# Shaping a nanobody against an Abi-like protein

An arginine projects from a helix of the Abi-like protein of *Stenotrophomonas*, with a histidine one turn away and a patch of aliphatic side chains nearby. This surface is the target for a 125-residue nanobody.

Target sequence: MAAYDALRRALSAERLSTYERIASTCGPDVTAESLYVWNMRMCGALMMPVHLCEVVTRNAAASALARQHGQQWPWNDAFRRRLPASSSTSARAALEQAASRATDTPGIVADLPMVFWQQLFTCRFDATLWIPALGTVLRHAPAAHPSVIRKAMHTDIGRIRHLHNRIAHHEPILERDLGADLAAIGRLIHARCPHTLSWLQRHERATTVLAASPLGARA

Starting nanobody: DVQLVESGGGLVQPGGSLRLSCAASGRTVSNYAMGWFRQAPGKAREFVVAIDDTGWTYDAVSLEGRFTISRDNAKNTVYLQINSLRPEDTAVYYCASNERKPGLGVTNPSLYDYWGQGTLVTVSS

Predicted structure:
């Protein structure tokens, strides 16, 4: 009681209100404190799967770009002109800024935000990128037309971007379909490299933490 | 109740092909992850292939693409196509389904809630 009041002051009533509301809809053994702790543990556990997913997906897209536009693709004029350029926050602007700060392709790849990489998975790049290269750089995607796979990956990347943003901003994630989030991570990694997915599965803790959810979330 | 019934096992020659079936009742196979696992004599149960509710498929790295999962929603049935059969493929093959999405654990048998009785595949030496 007094310890929870101290916790509530330290974290704010506003931050705890989501957990208090959810706890009120659960059985008596589920408290706002226990939900807050579980949410923090879940966020921590997700960082390894999210990290690997973003690195693997980014590198697959970079490999496709290198195949179609060469190793110096960040400076390729044809590629740059393909990028949306409608604002100072556009994909072309992001690439130009990254290229002004770095002197080589690996540095630029590391510097570009995940939103840039997601925008490559749009139909704008089907003819120049995904139709010719998807089967080579994503060899373990299901057998389907490249545009179908590309679209599915755009959706999955968007899901993971939203998850990562909520974790980074310390927003609650316990009401998300985290099973679907992990499944999207699995698809993205598997499409590039099943060995890398197996490697993640041996080391990640998110599956176990999710299975221990206080919400119980079966139908 | 959910029930999964495998069929199609038997004795086959090396290099041959076989298709196993898993008929489901008590649930719609397209709404869940469905997986195939196998257990050779004296060995742990191992992951073979799975298909998730979005239609995305997963295969065990060690099986080198010889195993393919598919589903027929009209028959509420999942299939395992086994090609280029080898003596080491001799095992009891199990169909499994989860209650909730297995997430990254699609290859982990402990995250599957419902199991068939299994069907024996024997590849002659």
């Amino acid at each position: 009681m007094a310890a929870y009041d101290a916790l509530r002051r330290a974290l704010s009533a506003e931050r705890l209100s989501t957990y208090e509301r959810i706890a009120s809809t659960c059985g008596p053994d589920v408290t706002a404190e226990s939900l807050y702790v579980w949410n923090m543990r879940m966020c921590g556990a997700l960082m390894m799967p999210v990290h690997l997913c973003e690195v693997v997906t980014r590198n697959a897209a970079a490999s496709a770009l290198a195949r179609q536009h060469g190793q110096q693709w960040p400076w390729n004029d044809a590629f740059r002109r393909r990028l949306p350029a409608s604002s100072s926050t556009s994909a072309r602007a992001a690439l130009e800024q990254a290229a002004s700060r770095a002197t080589d392709t690996p540095g630029i790849v590391a510097d570009l935000p995940m939103v840039f990489w997601q925008q490559l998975f749009t139909c704008r790049f089907d003819a120049t990128l995904w139709i010719p290269a998807l089967g080579t750089v994503l060899r373990h995607a299901p057998a389907a037309h490249p545009s179908v796979i590309r679209k599915a990956m755009h959706t999955d990347i968007g899901r993971i971007r939203h998850l990562h943003n909520r974790i980074a901003h310390h927003e609650p994630i316990l009401e998300r379909d985290l099973g679907a989030d992990l499944a999207a991570i699995g698809r993205l990694i598997h499409a590039r490299c099943p060995h890398t997915l197996s490697w993640l599965q041996r080391h990640e803790r998110a599956t176990t933490v999710l299975a221990a959810s206080p919400l119980g979330a079966r139908a | 109740d959910v029930q999964l019934v495998e069929s199609g096992g038997g004795l086959v020659q090396p290099g041959g092909s076989l298709r196993l079936s898993c008929a489901a009742s008590g649930r719609t196979v397209s709404n869940y992850a469905m997986g195939w696992f196998r257990q050779a004599p004296g060995k742990a149960r191992e992951f073979v292939v799975a298909i998730d509710d979005t239609g995305w498929t997963y295969d065990a790295v060690s099986l080198e693409g010889r195993f393919t999962i598919s589903r027929d929603n009209a028959k509420n049935t999942v299939y395992l196509q086994i090609n280029s059969l080898r003596p080491e493929d001799t095992a009891v093959y199990y169909c499994a389904s989860n209650e909730r999405k297995p997430g990254l654990g699609v290859t982990n048998p402990s995250l599957y809630d419902y199991w068939g009785q299994g069907t024996l595949v024997t590849v002659s030496s």

All structures are computed, and every effect on binding is a judgment drawn from a predicted interface, with nothing measured. Numbering is sequential along each chain and follows no antibody convention.

In the starting model, the nanobody's CDR2 loop forms a salt bridge from Asp52 to target Arg187, lays Trp56 against that arginine and rests Tyr58 on target His190. CDR3 places Leu104 in the aliphatic patch. Each step mutates the template, the best design so far, and is compared with it.

## The CDR3 rim and the aliphatic patch

Step 1 is L111Y, at a CDR3 leucine that only grazes target Thr207. The mutant comes out ahead in the prediction and becomes the template. Tyrosine packs against Thr207, probably because its longer side chain spans a gap that leucine leaves open.

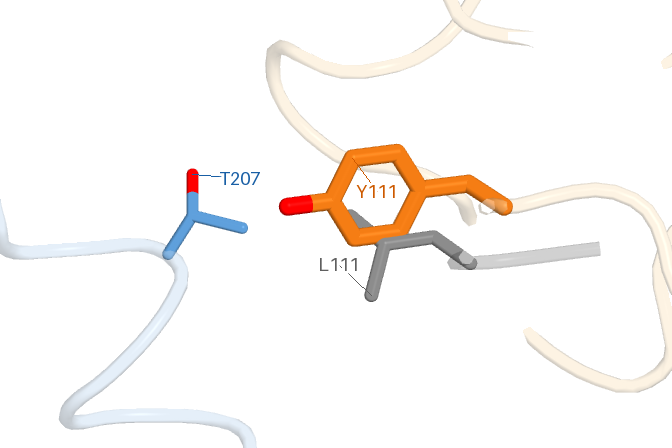
L111Y beside target Thr207, with the old side chain gray, the new one orange and target residues blue, as in all the close-ups. Throughout, dashed lines are the polar contacts of just the one model drawn; the text follows the consensus of the predictions, so the two can differ.

Step 2 combines T54S/L104I. In CDR2, Thr54 brushes target Arg187, while Leu104 packs against target Pro49, Leu182, Ile185, Leu200 and Glu204 and makes a backbone hydrogen bond to Gln201. The pair is predicted to be tolerated, without gain, and the template stays. Both replacements keep these contacts, suggesting that the patch accepts either branched hydrophobic shape.

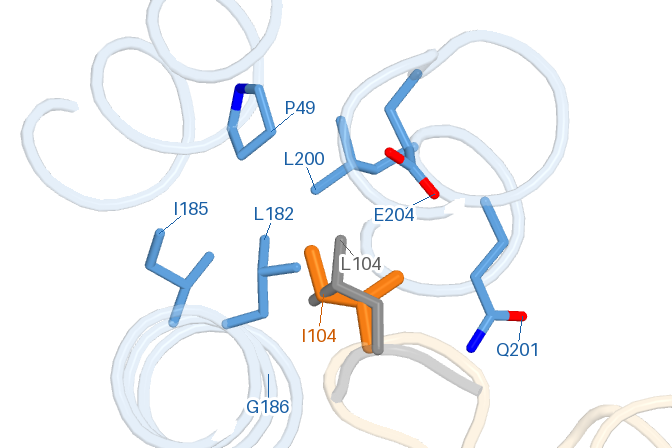
L104I among target residues including Leu182, Ile185, Leu200 and Gln201.

## Around Arg187, Gln201 and Thr207

Step 3, D52Q, removes the charge from the nanobody's salt-bridge partner for Arg187. The calculation disfavors it, so Asp52 stays. Glutamine still hydrogen-bonds to the arginine, and nanobody Asp59 gains hydrogen bonds to target His140 and His190, but these apparently cannot replace a charge pair.

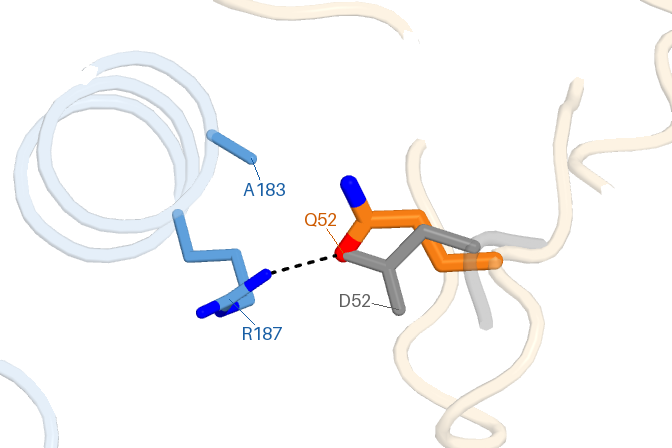
D52Q with target Ala183 and Arg187.

Step 4 is T107G/Y111L. In CDR3, Thr107 hydrogen-bonds to target Gln201 and Tyr111 packs on Thr207. The modelled interaction gets weaker, and the pair is dropped. Neither new residue holds a steady contact. Undoing step 1 probably explains some of the loss, and the glycine's share cannot be separated.

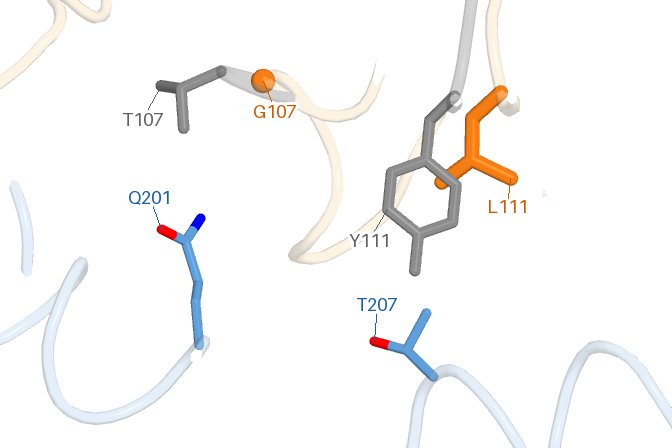
T107G/Y111L with target Gln201 and Thr207.

In step 5, Y111Q replaces the ring lying on Thr207 with a flexible amide. The prediction is essentially unchanged, and tyrosine is retained. Glutamine scarcely reaches Thr207, so close packing there cannot be the whole reason for tyrosine's advantage over leucine.

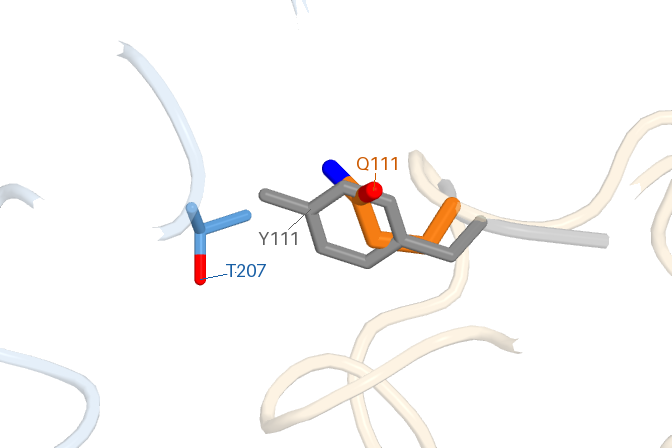
Y111Q beside target Thr207.

Step 6, D52V, puts a small hydrocarbon in place of the carboxylate paired with Arg187. It is predicted to be severely damaging and is discarded. Valine makes no lasting target contact, and Tyr111 also loses its packing on Thr207. The series suggests that the arginine is best served by an opposite charge, less well by a neutral hydrogen-bonding group, and poorly by a nonpolar one.

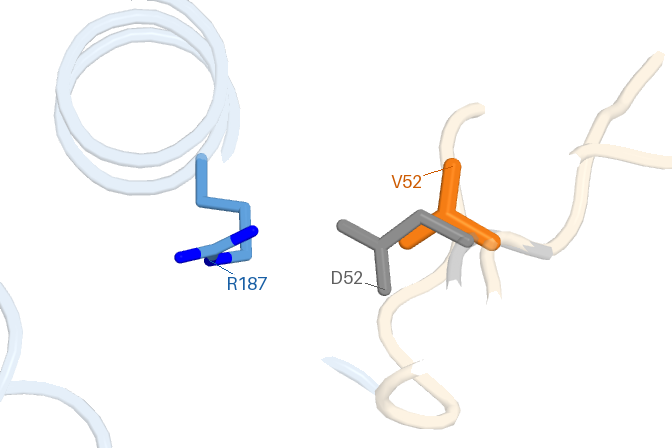
D52V near target Arg187.

Step 7, Y111H, sets a smaller ring where tyrosine meets Thr207. The calculation finds little difference, and the template is unchanged. Histidine, like glutamine, just grazes the threonine. All three residues that fare better than leucine carry polar groups, which may suit this peripheral position.

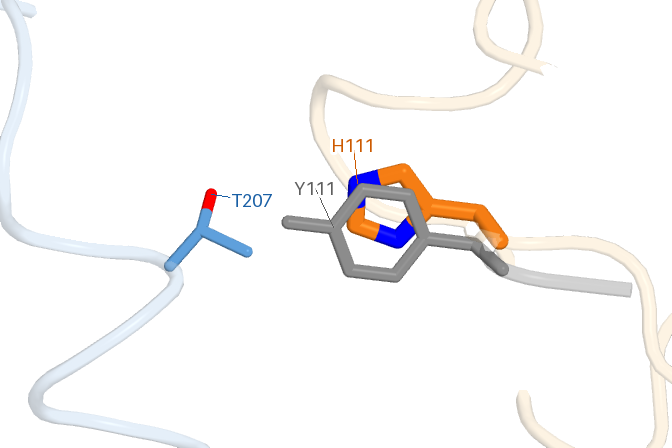
Y111H beside target Thr207.

## Along CDR3

Step 8 is K101G. In the template, Lys101 forms a salt bridge with target Asp177 and packs on Ala180. The mutation is favored by the calculation and is carried forward. Glycine has no steady contact, but Asp59 gains hydrogen bonds to His140 and His190, and framework Val61 packs on His140. Meanwhile Leu104 leaves Pro49 and Tyr111 leaves Thr207. A more flexible loop may let the nanobody settle differently, at a benefit that outweighs the lost salt bridge.

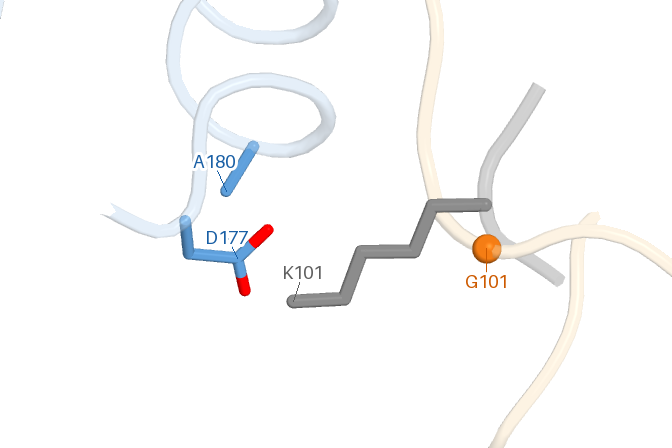
K101G with target Asp177 and Ala180.

Step 9 makes V106S/T107I, where Val106 lightly touches target Gln201 and Thr107 hydrogen-bonds to it. This design falls far behind in the prediction and is set aside. Serine now supplies a hydrogen bond to Gln201 and isoleucine packs against it, but the pose shifts. Trp56 loses target Ile149 and Ala152, and Asp59 loses His140. The cost may therefore lie in CDR2, though neither mutation can be blamed alone.

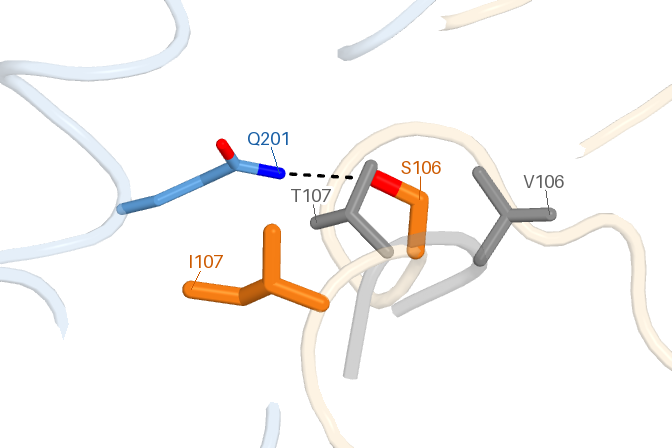
V106S/T107I near target Gln201, with the old binder laid onto the new pose.

Step 10, E99L, changes a glutamate that has no stable contact with the target. The modelled interaction stays about as strong, and Glu99 remains. Leucine finds no partner either, which probably explains why so different a side chain matters so little.

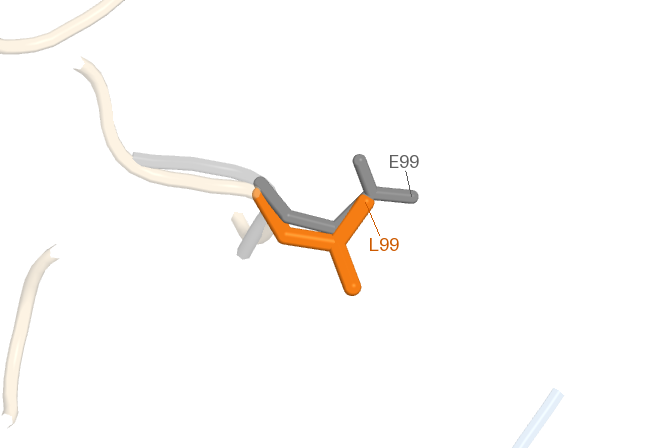
E99L, with no target residue close enough to be drawn.

Step 11 is G103L, at a glycine that skims target Gly179, Leu182 and Ala183. It is expected to hurt badly and is not kept. Leucine gains no real packing, while nanobody Pro102 loses Ala180 and Leu104 loses target Leu197. The loop probably needs glycine's small size or backbone freedom to lie against this helix.

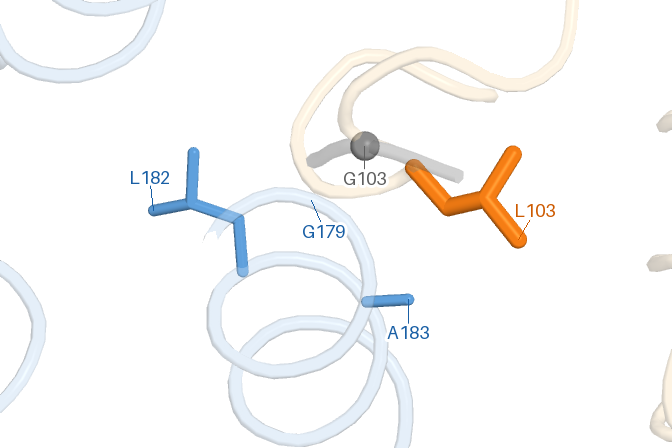
G103L with target Gly179, Leu182 and Ala183.

## The periphery and the His190 face

Step 12 joins N31T/Y111L. Neither Asn31, in CDR1, nor Tyr111 steadily touches the target in this template. The calculation strongly disfavors the pair, and the template stands. The new residues make no steady contacts either, yet Trp56 loses target Ile149 and Met153, and Asp59 loses His140. The effect appears indirect. Leucine at 111 has fared poorly before, but this step cannot apportion the loss.

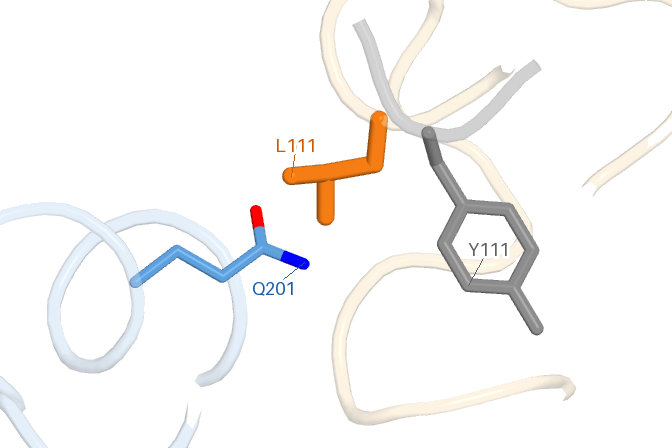
Y111L with target Gln201.

Step 13, Y58N, shortens the CDR2 tyrosine that packs on Arg187 and His190. The mutant comes out far behind in the prediction and is abandoned. The model can no longer place the nanobody with confidence. A broad ring across those side chains probably helps fix the orientation in a way that a small amide cannot.

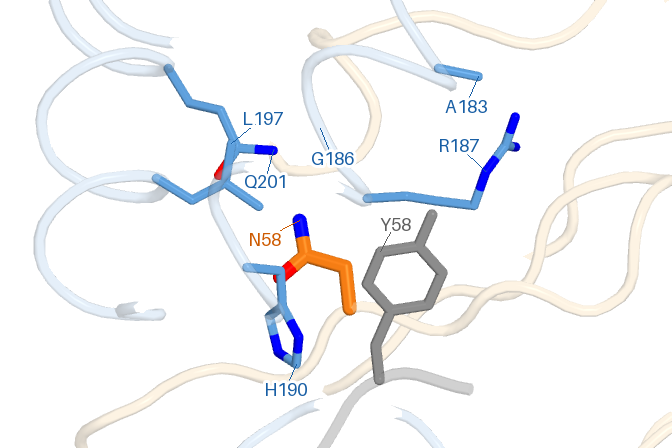
Y58N with target residues including Arg187, His190 and Leu197.

Step 14 is N31T/T107Y. Asn31 has no steady target contact, and Thr107 hydrogen-bonds to Gln201. The pair is predicted to be advantageous and becomes the template. Tyr107 hydrogen-bonds to His190 and packs against target His190, Pro194, Leu197, Ser198 and Gln201. Trp56 gains a hydrogen bond to the backbone of Arg187, and Asp59 adds one to His190. Since Thr31 makes no steady contact, the tyrosine is the likelier source of the gain, although it is not tested alone.

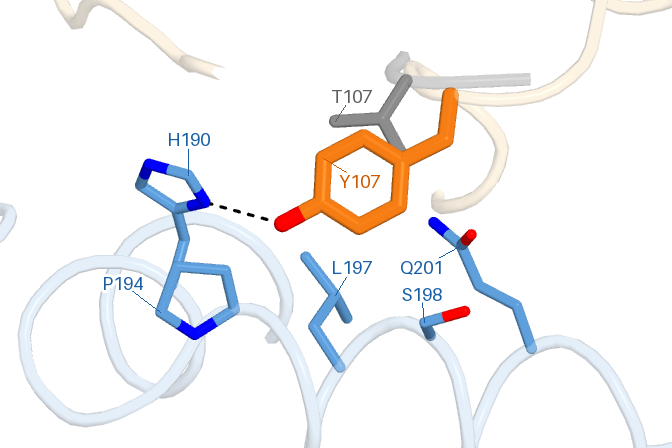
T107Y with target His190, Pro194, Leu197, Ser198 and Gln201.

## What the target asks of a binder

The best design carries N31T/K101G/T107Y/L111Y. It comes out far ahead of the starting nanobody in the prediction, with a confidently modelled interface.

Final nanobody: DVQLVESGGGLVQPGGSLRLSCAASGRTVSTYAMGWFRQAPGKAREFVVAIDDTGWTYDAVSLEGRFTISRDNAKNTVYLQINSLRPEDTAVYYCASNERGPGLGVYNPSYYDYWGQGTLVTVSS

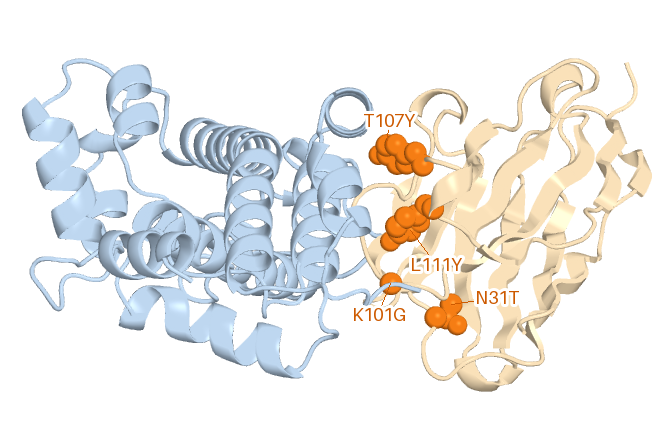
The final complex, with the target pale blue, the nanobody pale orange and side chains that differ from the start as orange spheres.

The predictions favor a binder built around target Arg187 and His190. On the nanobody, that means a negative charge at 52 and an aromatic ring at 58, supported by Trp56 packing and Asp59 hydrogen bonds. A branched hydrophobic residue at 104 suits the patch formed by target Leu182, Ile185 and Leu200, and tyrosine at 107 appears to suit the surface between His190 and Gln201. Glycine is favored over lysine at 101, and tyrosine, glutamine and histidine fare similarly at 111.

The calculations argue against neutralizing Asp52, shrinking Tyr58, adding bulk at Gly103 or restoring leucine at 111. They also caution against new local contacts that come at the expense of CDR2's fit.